# A helical minibinder against an Activator of Hsp90 ATPase homologue domain

The target was an Activator of Hsp90 ATPase homologue 1/2-like C-terminal domain-containing protein from Bacteroidota. Its sequence, possibly one domain of the full protein, was: MKRSINLDWFYPYPVEIIWDCLTDAEKLKEWSSLHKTVEFRAEVGFEWMEQQKPRKGWDGKMYFKVLEVAPCEKLVYSFKGGPAPGIITLDTVVTYRLESTNGGTQLYLEHTGFEGLKGVMTSFIMHRGWIKFFAKRLMIYLKQQTHEHSKL

The site combined a helical surface rich in hydrophobic and basic side chains with neighbouring strands and loops.

The starting design was a 63-residue minibinder with two helices: MSERERDREGETFEERIRRYEEEDEEREEEVLEELEAFIANMGEDDIDFLFFFLTYYIYFFFN

Computed backbone of the complex, before any changes:
Amino acid sequence: MKRSINLDWFYPYPVEIIWDCLTDAEKLKEWSSLHKTVEFRAEVGFEWMEQQKPRKGWDGKMYFKVLEVAPCEKLVYSFKGGPAPGIITLDTVVTYRLESTNGGTQLYLEHTGFEGLKGVMTSFIMHRGWIKFFAKRLMIYLKQQTHEHSKL
Amino acid sequence: MSERERDREGETFEERIRRYEEEDEEREEEVLEELEAFIANMGEDDIDFLFFFLTYYIYFFFN
């Protein structure tokens, strides 16, 4: 039993702007729950960890490693977690792909590695999370930046 | 005009997101069946996953 998340949506902003929001550490800290504390660098092999409140079944740690970088086109990273240090029960890969089109940017998100009944059930949680806390939060951030710059 | 806010298929960000939210709603019945199957076959080693799932089904993982 396997499942993958495959989403795509449109931002009416240039691809360079979207890429910058996905890779600039100071911008990421403002909108991305996956980059709250890290001085992120979009470099193959860069690793970071983020911490949520520990609860039963998950120690709150999310482990990431950049696997591929193609500026303004593609970012791939691993996403792992589990109940305790040294125990990995979620072992997945996330891919962002960007396409400059129609005066803006199409973002394609793929999240793979959800295996078994537990993996399939977890993928439902993640799918809702990508929509509400990634796609929507980035759109809110983009709109805020545009409004601030229009004052010039 | 509003055309700059639309993708090649003619959808805005908001329209696409609504479609995905509807997909989540449609999938909820399947997820509840999966949860029932999980509970029916779980051992003590699965209790932590049950708590994890119920917690984040309600509160969203990326919160």

All structures were generated by a model, and all effects on binding were computed from them rather than measured. Each mutant was made from the best design so far, called the current lead, and compared with it.

## The binder's N-terminal loop and helical faces

The first mutant combined R6Q and T55V. Binder R6 had made a backbone hydrogen bond to target N102, while T55 only grazed target R55. Carrying these substitutions, the design was predicted to be a far weaker binder than the starting one. V55 still only grazed R55, but Q6 made no lasting contact. The pose shifted, and binder D7 and R8 lost interactions with target F10, N102 and E99. A loosened loop may have explained the loss, although neither substitution was tested alone.

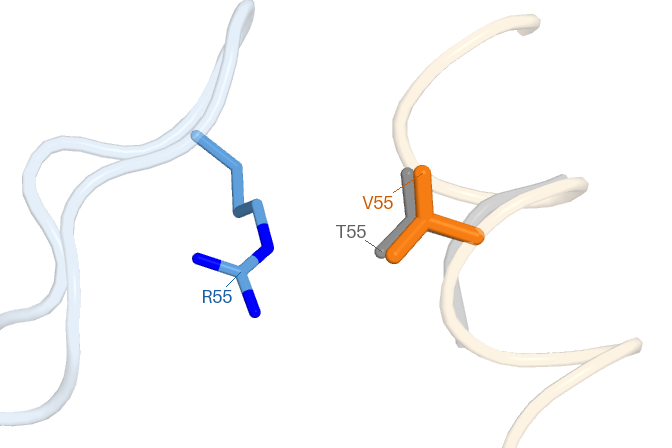
T55V beside target R55, with the old side chain in gray, the new one in orange and the target's residues in blue. The close-ups each come from a single predicted structure, whose polar contacts are dashed; some don't hold up in repeat predictions, and the text doesn't count them.

The next mutant paired E28M with F53L. Binder E28 had rested against target F124, and F53 against target M121 and I125. After these substitutions, the binder was expected to hold the target much more loosely than the current lead did. Both new side chains kept those partners, and L53 also reached target T122, but binder Y56 and Y57 lost contacts with the target's helix. The smaller leucine may have reseated helix 2, though its effect could not be separated from that of E28M.

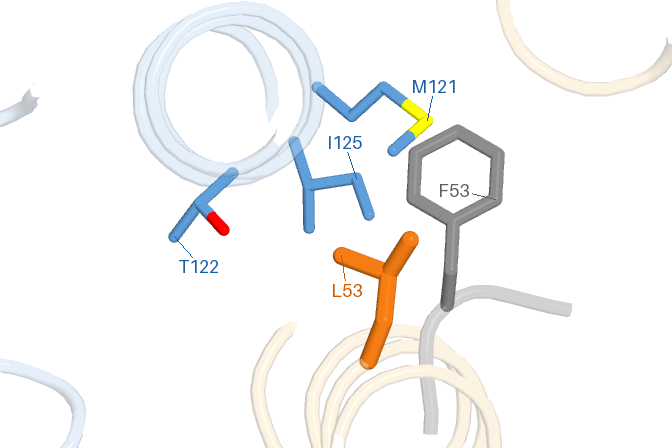
F53L among target M121, T122 and I125.

A37E and F52W came next. Binder A37 had no steady partner, while F52 lay against target G57, W58 and T122. Against the current lead, this mutant won on predicted affinity, and both substitutions were carried forward. E37 reached target L117, and W52 touched W58, T122 and I125. Elsewhere, binder D24 gained a salt bridge to target R128, and Y56 a hydrogen bond to target R55. The larger indole plausibly filled its hydrophobic surroundings better, but either substitution could have supplied the gain.

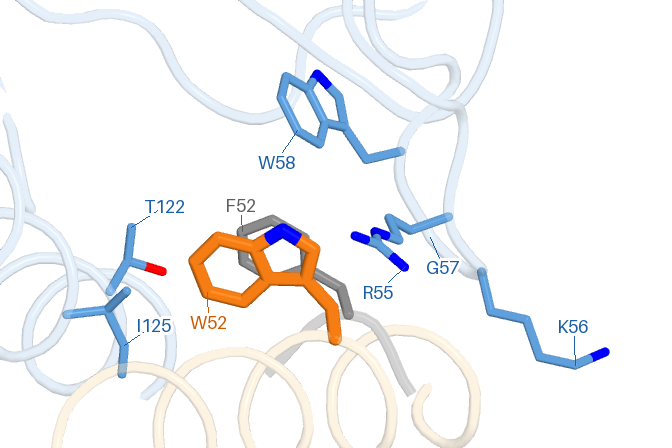
F52W with target R55, K56, G57, W58, T122 and I125.

V31A shortened a helix 1 side chain that leaned on target F124. In the model it appeared severely detrimental to binding. A31 still touched F124, but binder Y57 left that ring, and the salt bridge from binder D24 to target R128 gave way to a backbone hydrogen bond. Valine's branched side chain probably supplied packing that alanine's lone methyl group could not.

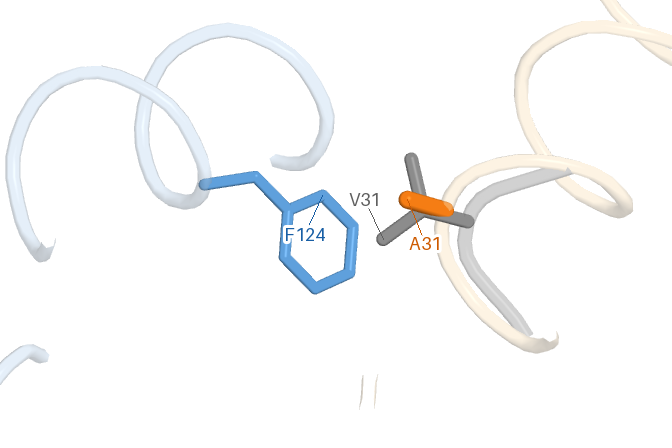
V31A beside target F124.

## Helix 2 at the target's basic loop

F51S removed a binder ring that had lain against target K56. Carrying F51S, the design was predicted to bind much like the current lead, and the substitution was not kept. Serine still touched K56, which suggested that this contact did not need an aromatic group.

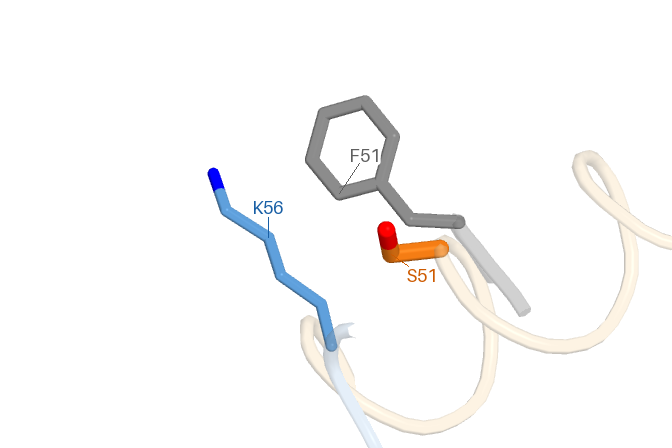
F51S beside target K56.

Y56N replaced a binder tyrosine that hydrogen-bonded to target R55 and nestled against R55, W58 and I125. After Y56N, the modelled binder held the target more loosely than the current lead did. Of those partners, N56 retained only I125, and the salt bridge from binder D24 was lost as well. Asparagine was probably too short to span the target's loop and helix as the ring had.

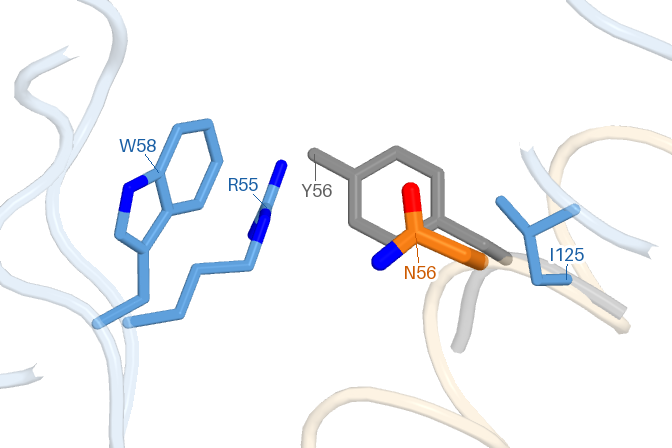
Y56N with target R55, W58 and I125.

## The target's strand, helix and basic loop

E5R was combined with Y20R. Binder E5 had touched target P12, while Y20 sat against target L7 and I131 and hydrogen-bonded to the backbone and side chain of D8. Against the current lead, the mutant lost heavily on computed affinity. The model could not place it reliably, so its contacts were unknown. Arginine may have been a poor replacement for a ring that both packed and hydrogen-bonded, and the added positive charge from both substitutions may have suited this basic site badly.

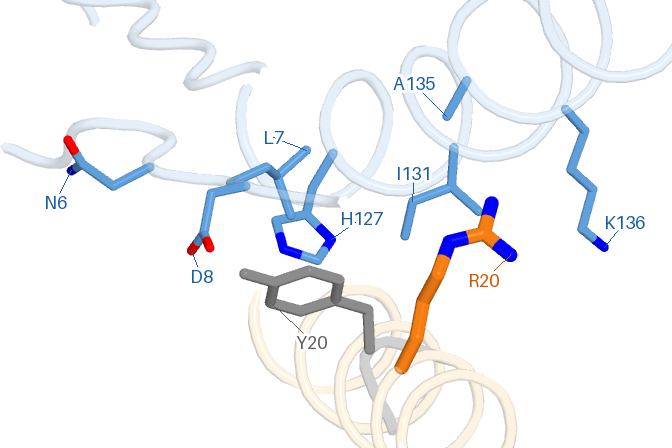
Y20R, laid onto the earlier design's pose, with target residues including L7, D8 and I131.

Another mutant joined E21L to Y56R. Binder E21 had touched target R128 and formed a salt bridge with K136, while Y56 engaged target R55, W58 and I125. The pair appeared highly detrimental to predicted binding. Again no trustworthy bound arrangement emerged. Removing an acid near K136 while adding a base near R55 probably worsened the charge match in both places.

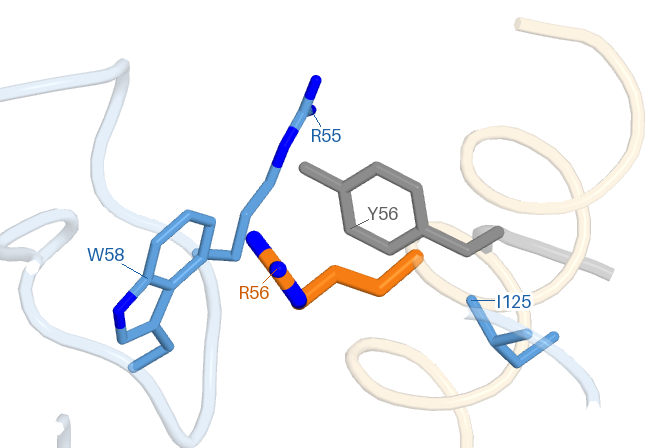
Y56R, laid onto the earlier design's pose, with target R55, W58 and I125.

R16T and R27M both altered helix 1. Binder R16 had touched target W9 and held D8 through a salt bridge and a hydrogen bond to its backbone. Binder R27 lay on target F124, close to the like charge of R3. Carrying both substitutions, the design was expected to be a much weaker binder than the current lead. M27 kept F124 and T16 kept W9, but the grip of position 16 on D8 vanished, along with contacts from the binder's N-terminal loop. Losing that grip was a plausible cause, though R27M may have contributed.

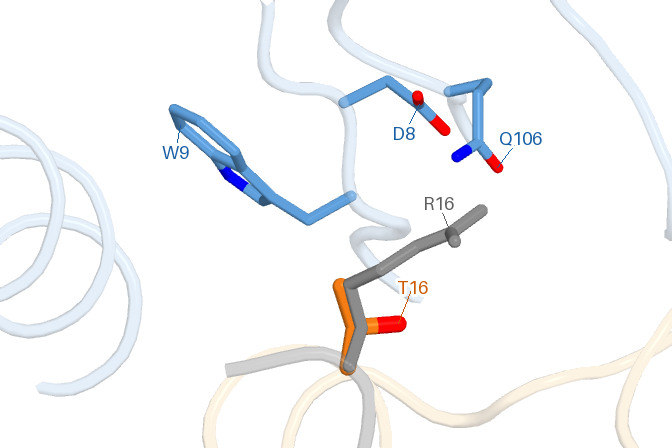
R16T with target D8, W9 and Q106.

Y56R was then made alone, replacing the binder ring that met target R55, W58 and I125. After Y56R, the binder was predicted to hold on more loosely than the current lead did. R56 touched I125 but lost W58 and brought its positive charge near R55. Since neutral asparagine had also fared worse, the missing ring was the likely common cause, with repulsion a possible addition. The larger loss with E21L included suggested that binder E21 mattered too.

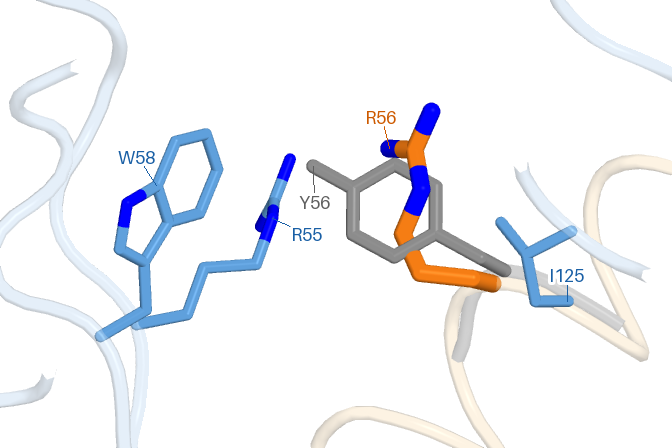
Y56R with target R55, W58 and I125.

R16K was paired with Y59F. Binder R16 had engaged target D8 and W9, and Y59 had rested on target F133. Against the current lead, the mutant tied on predicted affinity and was not carried forward. K16 preserved the salt bridge, the hydrogen bond to the D8 backbone and the contact with W9, while F59 stayed on F133. Lysine apparently supplied the reach and charge that threonine had lacked, and the hydroxyl of Y59 seemed dispensable.

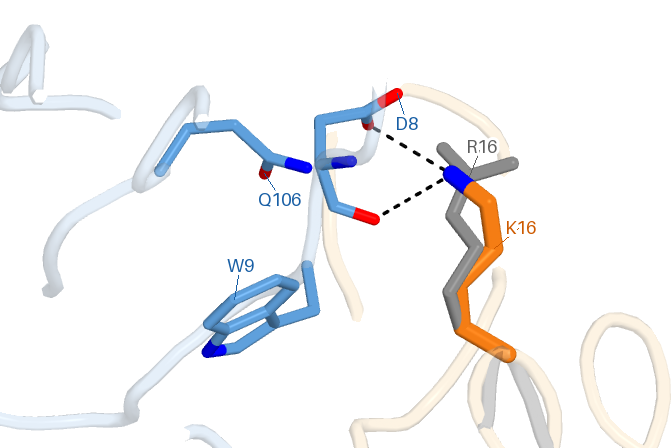
R16K with target D8, W9 and Q106.

## The hydrophobic face around target L117 and F124

E34L replaced a helix 1 glutamate that lay against target L117. It appeared beneficial to modelled binding, and this mutant became the current lead. L34 touched both L117 and target F124, and binder E30 also settled against F124. Leucine probably suited this oily patch because it could be buried without the cost of stripping water from a charge. The gain came even though binder Y56 lost its hydrogen bond to target R55.

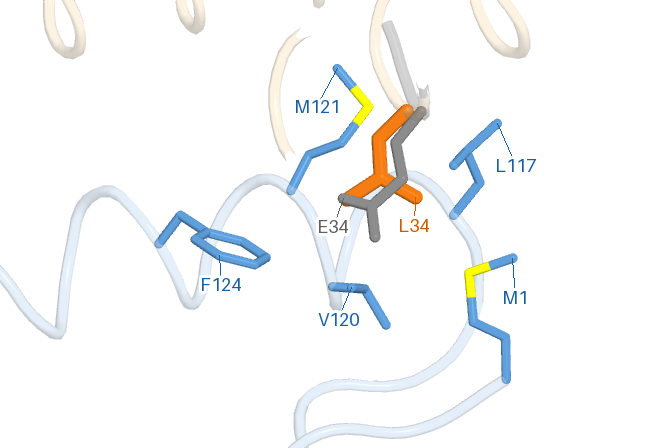
E34L with target M1, L117, V120, M121 and F124.

D48A and F61Y were made together in helix 2. In the current lead, binder D48 touched target K56, and F61 touched target F124 and R128. Carrying the pair, the design was computed to be a weaker binder. A48 kept K56, although binder F51 lost it, and Y61 kept R128 but left F124. The added hydroxyl may have displaced the ring, or the missing acid may have reduced attraction to the basic loop.

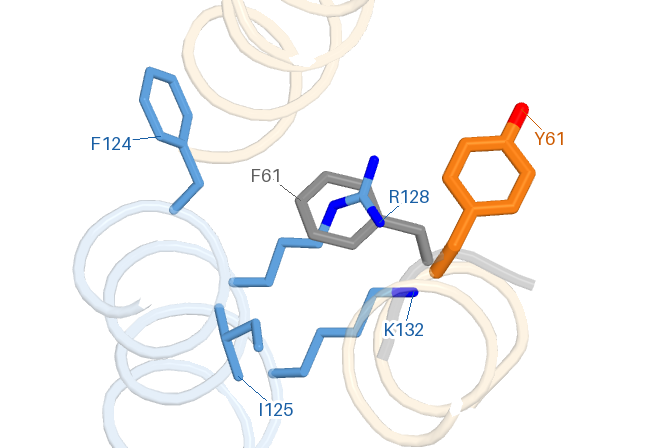
F61Y with target F124, I125, R128 and K132.

N41Q lengthened a helix 1 side chain that had no consistent contact with the target. After N41Q, the binder was expected to hold the target more loosely than the current lead did. Q41 merely brushed target L117. Farther away, binder D24 and F60 lost polar bonds to target R128, and binder F61 left target F124. The local contacts did not explain this result.

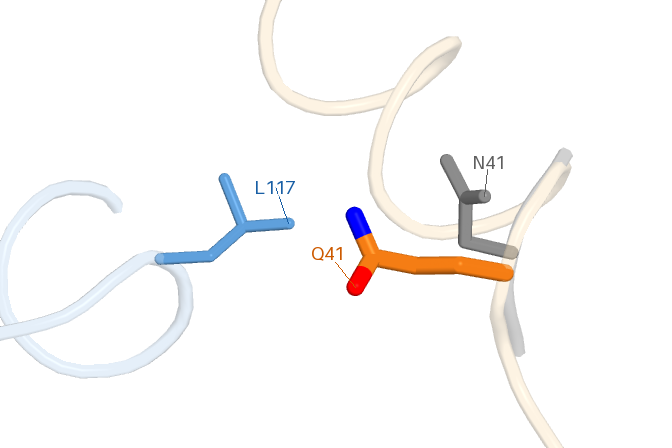
N41Q beside target L117.

V31A was tried again, now with L34 beside the binder valine on target F124. Against the current lead, the mutant lost on predicted affinity, though less severely than before. A31 still reached F124, while binder F61 no longer did. The result again pointed to a need for valine's bulk, with L34 perhaps cushioning its removal.

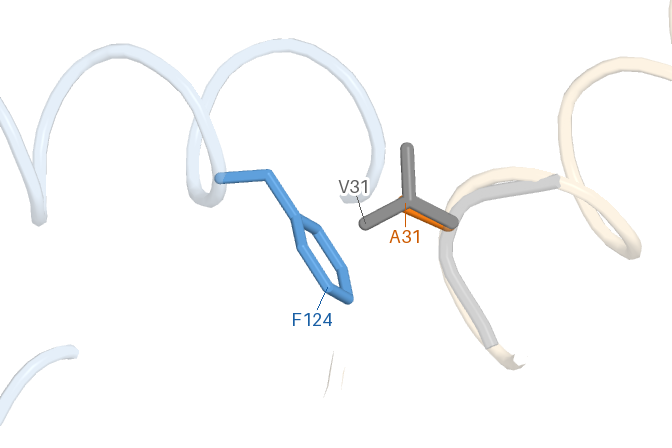
V31A beside target F124.

F38E replaced a helix 1 ring that lay across target L117, K118 and M121. It appeared strongly detrimental to computed binding. E38 retained only L117, and binder E30 and L34 both came away from target F124. No salt bridge formed with K118, which suggested that this position needed to cover nonpolar surface, including the lysine's hydrocarbon stem, more than to pair with its charge.

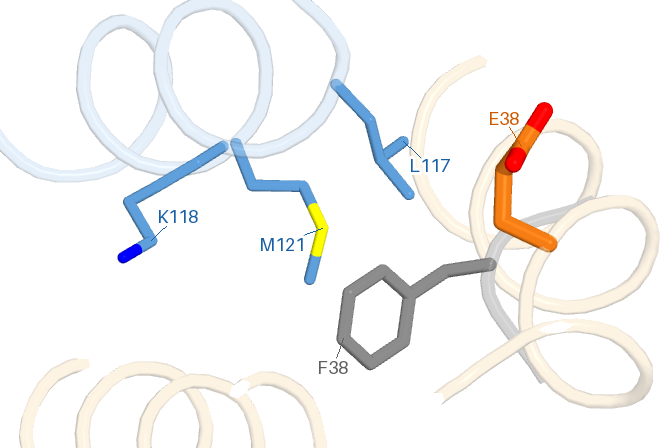
F38E with target L117, K118 and M121.

## The whole interface

The best design overall carried E34L, A37E and F52W, and was predicted to bind far better than the starting design. Its sequence was: MSERERDREGETFEERIRRYEEEDEEREEEVLELLEEFIANMGEDDIDFLFWFLTYYIYFFFN

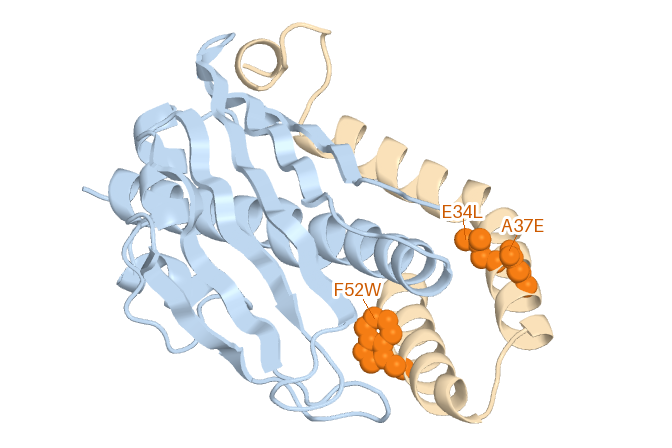
The final complex, with the target in pale blue, the binder in pale orange and the side chains changed by E34L, A37E and F52W as orange spheres.

The predictions favored broad hydrophobic cover of target L117, M121 and F124, supplied by valine at binder position 31, leucine at 34 and phenylalanine at 38. Toward target W58 and I125, they favored an aromatic ring at binder position 56. Binder W52, F53, F61 and E37 also belonged to the preferred design, although their support came only from paired substitutions.

Along the target's strand, the predictions favored a long basic side chain at binder position 16 and tyrosine at 20, both engaging target D8. They also favored keeping the N-terminal loop anchored and an acid at binder position 21 facing target K136. These preferences likewise rested on paired substitutions. Binder position 51 tolerated serine, and 59 tolerated phenylalanine.

The changes to avoid, according to the predictions, were shrinking binder V31, putting an acid in place of F38, removing the ring of Y56 and, for unclear reasons, lengthening N41. Every mutant that introduced arginine against this already basic site was also predicted to bind more weakly.